# Editing a minibinder against phosphatidylethanolamine N-methyltransferase

The target is phosphatidylethanolamine N-methyltransferase from Parvibaculaceae.

Target sequence: MTDIIQPAKKSSFLNFIWQFIRNPKSVGAIAPSGAVLSRKMATGLDANSRVLELGGGTGTLTRGIANAGVTGSNLTVIEMNPDFIRSLTEQFPGARIVDHSAFEIETLPAEVCDLNAVVSGLPLVNMSRDNHRAIMRGAFSRLKPGGCYRQFTYRPRCPIGPDVLEEFGLKATYEAMALRNLPPAFVYRIERT

Starting binder: DEEEAMEAVVMRIADLFFAYLDSGGGDPELYEELKSALAYAKENFDSPEVYKFIKFVEEQISN

A model of the two together, with the target as the first chain:
Amino acid sequence: MTDIIQPAKKSSFLNFIWQFIRNPKSVGAIAPSGAVLSRKMATGLDANSRVLELGGGTGTLTRGIANAGVTGSNLTVIEMNPDFIRSLTEQFPGARIVDHSAFEIETLPAEVCDLNAVVSGLPLVNMSRDNHRAIMRGAFSRLKPGGCYRQFTYRPRCPIGPDVLEEFGLKATYEAMALRNLPPAFVYRIERT
Amino acid sequence: DEEEAMEAVVMRIADLFFAYLDSGGGDPELYEELKSALAYAKENFDSPEVYKFIKFVEEQISN
């Protein structure tokens, strides 16, 4: 005979988000789409902006970037999942969809340069500090002076720690909250000091 | 302004909530701080989105 003791609630942020997404019954349906979030992530972009998106996924942030006027060769989206690549290519036929790692941004084609923004929906809280370094190094090697990196997260703090930010001469600023997300999403802008 | 105050309280609730979950869901000081922040938000903001977040958090920390 075995006593089954329920484990303490898992502290993993990813497990919490997965559980919440799969089981919305406690507060009703999750708010429709990330339209508010995707607009906030595309703040200040226009048809003259050159943008790199990290991890295009289903194309929710990609749609917000395109709706801001960023189309064609001005929009590069890196994604490694072949199903997402196919879906993104169908949704955004003029955009540059590249099978590429966010940890190797420095090896993208040379024309992916002078970026106004890097936009990321990657789950940075689940990544190592060395992965954070690789992403920051790569993104800022391709951003023009004054360009920025935008990241959303579900905790009210920048997922890139102050040690990595200082190492690369960067600062992070809270920019916006998407309250229609459940839980709320927080948008951070990272830029050179 | 009122919108900035609401955002600050939502951020505080989110921070306390995830800290409480990270502690294994048993830290009584975090629990009481979280309950206090939830009560403050209920009293001071009339927002359907804030109310939905409060209800979500309350359900996760009950029991």

All structures and binding effects described here are computed, not measured.

## Design 1: D15Q

D15, in the binder's first helix, touches target P156 and forms a salt bridge with R157. How would you characterise the impact of D15Q on the bound state?

Result: It is predicted to be greatly destabilised, with no reliable pose. Losing the salt bridge may matter in this particular parent sequence, though that need not make charge a general requirement here.

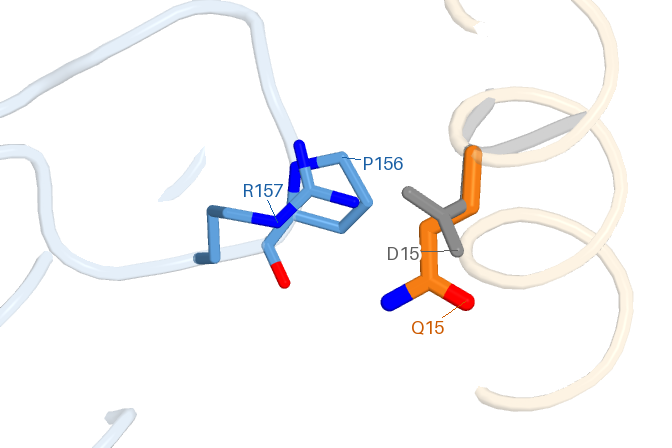
D15Q on the parent's pose near target P156 and R157, with the old side chain gray, the new one orange and target residues blue. Each close-up shows one of several predicted models, with close polar atoms joined by dashes; some don't hold up in repeat predictions, and the text doesn't count them.

## Design 2: E7D, F18M, D22K, K55A

In the binder's first helix, E7 hydrogen-bonds to target Y174 and touches M177, F18 lies against F13, F16 and R155, and D22 pairs with R155. Binder K55 has no steady partner. What would you anticipate from these edits together?

Result: A steep predicted decline, leaving the pose uncertain. Placing lysine near target R155 and removing an aromatic ring are plausible causes, but no edit is isolated.

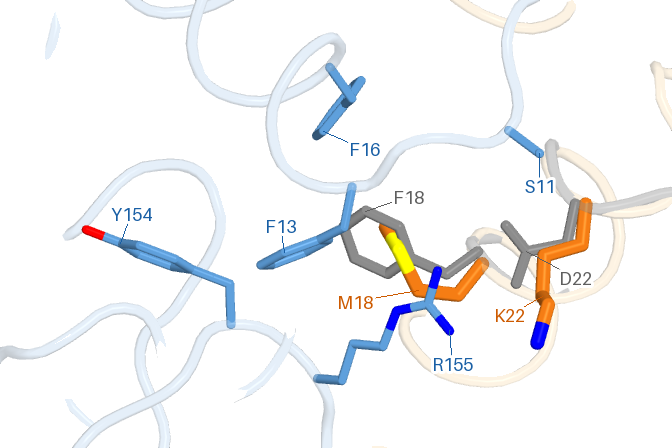
F18M and D22K on the parent's pose, near target F13, F16 and R155.

## Design 3: F17L, S47T, E49R, E59M

Binder F17 touches target F16, and loop residue S47 grazes L179. In the binder's third helix, E49 meets target L179 and forms a salt bridge with R180, while E59 has no lasting contact. How does this design stack up against the parent sequence?

Result: Far behind in predicted binding, with no dependable placement. R49 could repel target R180, although the other edits may contribute.

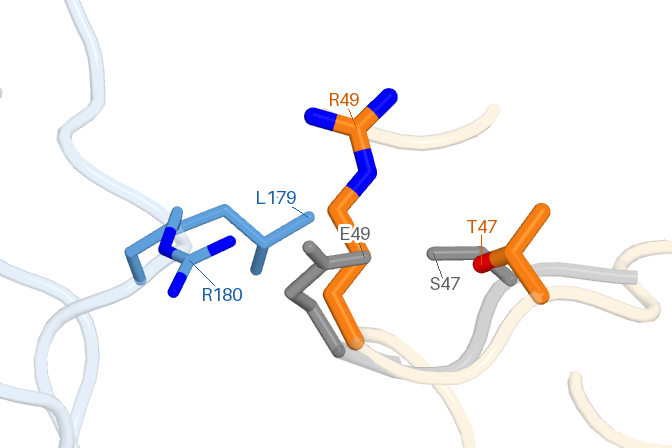
E49R and S47T on the parent's pose, near target L179 and R180.

## Design 4: F56M

F56, in the binder's third helix, rests against target F16, F20 and L182. How should F56M rank against the parent sequence?

Result: Above it in predicted binding. M56 keeps target F16 and L182 and trades F20 for P183. Binder E7, L21 and Q60 gain packing with target Y174, S12 and F16, respectively. Flexible methionine may fit this hydrophobic patch more easily than a rigid ring. This design becomes the parent sequence.

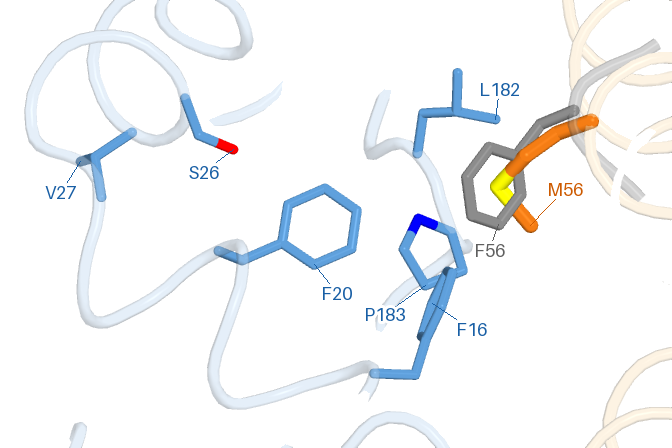
F56M among target F16, F20, L182 and P183.

## Design 5: K55R

K55, in the binder's third helix, makes no steady contact with the target. Does K55R improve or worsen binding?

Result: Neither; the prediction is about neutral. R55 also finds no partner, and binder L21 loses its packing with target S12. Exchanging positive residues away from the interface probably changes little. The edit is not kept.

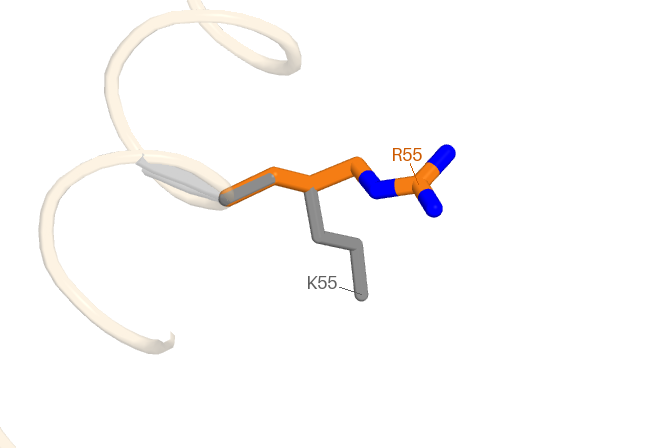
K55R with the old binder laid onto the new pose and no target residue close enough to draw.

## Design 6: E7L

Binder E7 hydrogen-bonds to target Y174 and lies against Y174 and M177, both strand residues. Up, down or flat: how does E7L affect binding?

Result: Sharply down in the prediction, with no trustworthy pose. Leucine carries no charge and cannot hydrogen-bond through its side chain, so this site seems to need more than hydrophobic contact.

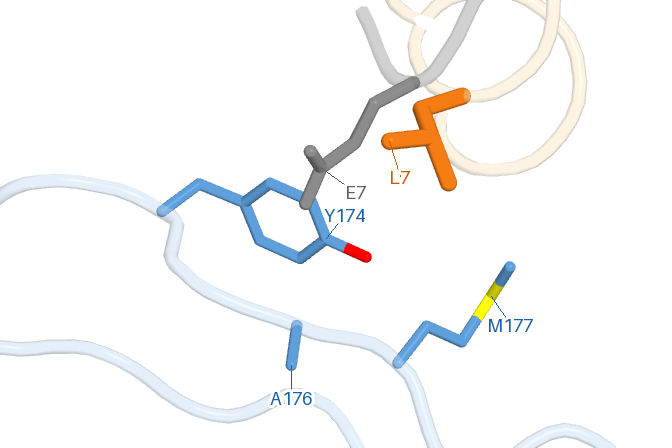
E7L beside target Y174, A176 and M177.

## Design 7: D15E, E49W, K52Q, F53Y

Binder D15 touches target P156 and pairs with R157. In the third helix, binder E49 touches target L179 and pairs with R180, K52 brushes L182, and F53 covers L182, P183 and P184. What do these edits do to the bound state?

Result: They are predicted to stabilise it greatly, and the pose shifts. W49 lies along target R180, N181 and L182, Q52 reaches I30 and L182, and Y53 keeps P183 and P184. E15 touches target P156 without the salt bridge.

Elsewhere, binder E3 now pairs with target R180, M11 gains M177, and E7 leaves Y174 for L179. Binder L21 loses a backbone hydrogen bond to target S12. Broader coverage of the target loop may explain the gain, but this design alone cannot apportion credit. All four edits enter the parent sequence.

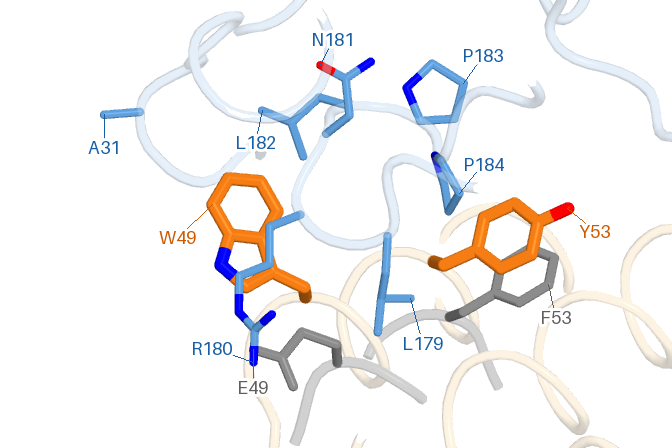
E49W and F53Y beside target L179 through P184.

## Design 8: F18I

Binder F18 sits against target F13, F16, R155 and P156. If you tried F18I, what would you anticipate?

Result: A large predicted decline, without a settled pose. Shorter, branched isoleucine probably cannot replace a flat ring spanning the target's aromatic helix residues and the neighbouring loop.

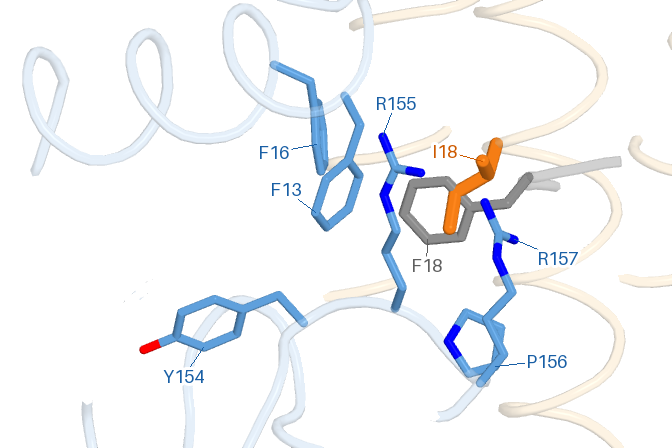
F18I among target F13, F16, R155 and P156.

## Design 9: E3W, E7Q, D22F, Y53T

Binder E3 and D22 form salt bridges with target R180 and R155, respectively. Binder E7 touches target M177 and L179, and Y53 covers P183 and P184. How does this design compare with the parent sequence?

Result: It falls far behind in predicted binding, and its placement is unresolved. Removing acidic partners for the arginines could be costly, as could shrinking the ring over the prolines; these effects cannot be separated.

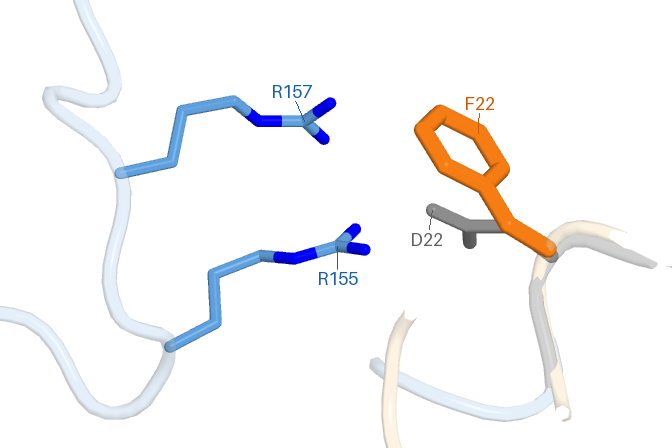
D22F on the parent's pose, near target R155 and R157.

## Design 10: E15L

Binder E15 touches target P156. Where should E15L rank against the parent sequence?

Result: About level in predicted binding. L15 keeps target P156, while binder Y53 loses P183. With the R157 salt bridge already absent, charge here appears dispensable, unlike what design 1 suggests for the starting pose. The parent sequence keeps E15.

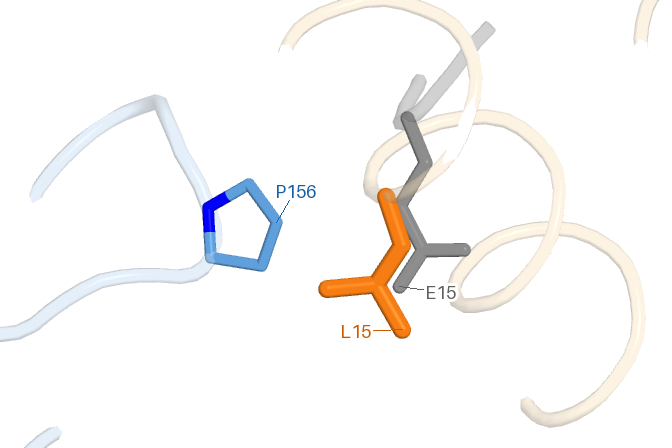
E15L beside target P156.

## Design 11: E7Q

Binder E7 now rests against target M177 and L179. Can you tell whether E7Q improves or worsens binding?

Result: It is predicted to worsen it. Q7 keeps the same partners, and binder M56 even gains target F16 and P183, so the contacts do not explain the decline. Together with E7L, this suggests that the negative charge helps. E7 stays.

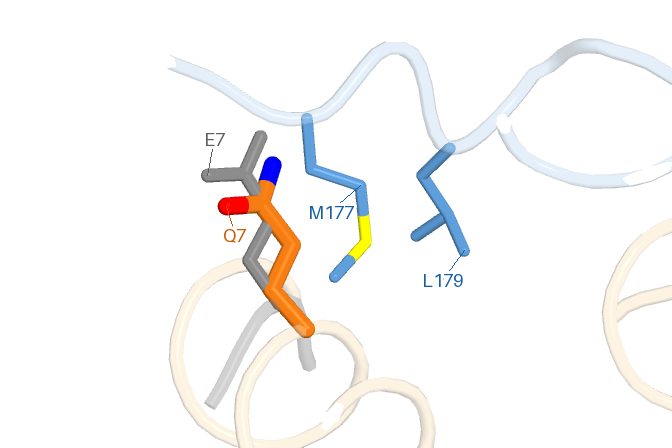
E7Q beside target M177 and L179.

## Design 12: W49E

Binder W49 lies along target R180, N181 and L182. Does restoring the original glutamate send binding up, down or leave it flat?

Result: Far down, by prediction. E49 regains the salt bridge with target R180 but loses N181 and L182. The pose shifts, bringing binder F17 and Q60 against target F13. This reversal isolates W49 as important to the parent sequence, probably because its broad ring covers more of the loop than glutamate can.

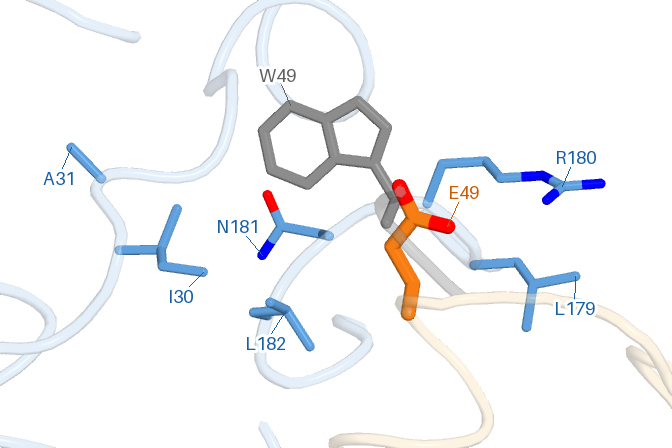
W49E beside target R180, N181 and L182.

## Design 13: Q52Y

Binder Q52 touches target I30 and L182. How would you characterise the effect of Q52Y on the bound state?

Result: It is predicted to be essentially unaltered. Y52 instead meets target F20 and S26, hydrogen-bonding to the S26 backbone, while binder Y53 loses P183. The gains and losses may cancel. Q52 is retained.

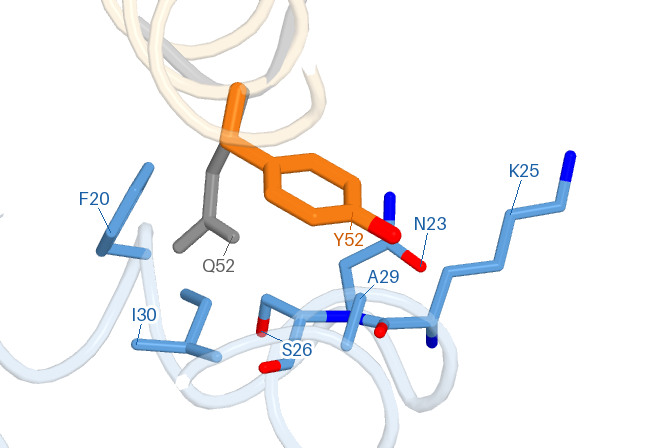
Q52Y with the old binder laid onto the new pose, near target F20, S26 and I30.

## Design 14: F18L

The ring of binder F18 contacts target F13, F16, R155 and P156. What outcome would you expect from F18L?

Result: A severe predicted decline, with no convincing pose. Leucine branches farther from the backbone than isoleucine yet fares similarly, suggesting that the site needs the ring's size or flatness as well as hydrophobicity.

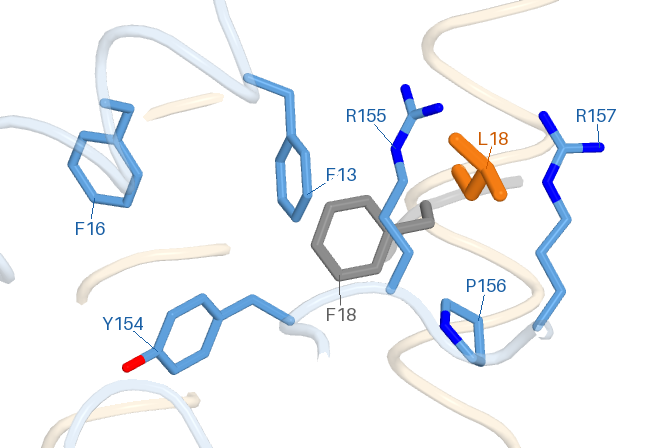
F18L among target F13, F16, R155 and P156.

## Design 15: E3I, M11A, E15K, F18G

In the binder's first helix, E3 pairs with target R180, M11 touches Y174, M177 and F186, E15 meets P156, and F18 contacts F13, F16, R155 and P156. How does this design stack up against the parent sequence?

Result: Far behind in predicted binding, with no credible placement. Alanine and glycine remove much of the packing surface, and glycine can weaken a helix. Losing F18 fits the earlier declines, but no single edit can be blamed.

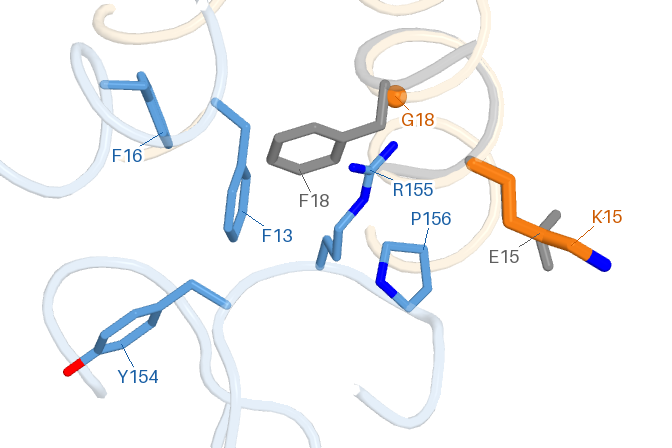
F18G and E15K on the parent's pose, near target F13, F16, R155 and P156.

## What the predictions favor

The best is design 7, carrying D15E, E49W, K52Q, F53Y and F56M. It has a confidently modelled interface and is predicted to bind far better than the start.

Final binder: DEEEAMEAVVMRIAELFFAYLDSGGGDPELYEELKSALAYAKENFDSPWVYQYIKMVEEQISN

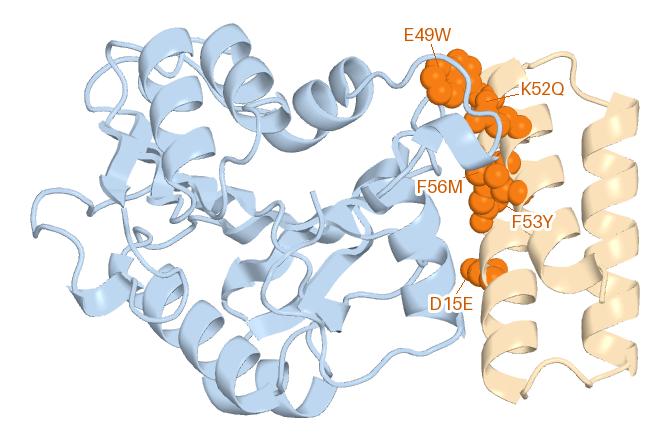
The final complex, with the target pale blue, the binder pale orange and side chains that differ from the start as orange spheres.

The predictions favor broad aromatic side chains at two binder positions: F18 against target F13, F16, R155 and P156, and W49 along R180 to L182. They also prefer glutamate at binder position 7 and methionine over phenylalanine at 56, which ends up beside target F20.

Binder M6, V10, M11 and A14 supply hydrophobic contact across target P156, Y174, M177, L179, P184 and F186. Binder Y53 covers target P183 and P184, while E3 and D22 offer acidic partners to R180 and R155. None of these is tested alone, so their individual importance is less certain.

There is more freedom at binder position 15 (glutamate or leucine in the final pose), 52 (glutamine or tyrosine) and 55 (lysine or arginine). The predictions argue against smaller aliphatic residues at 18, leucine or glutamine at 7, and giving up the tryptophan at 49 to regain a salt bridge.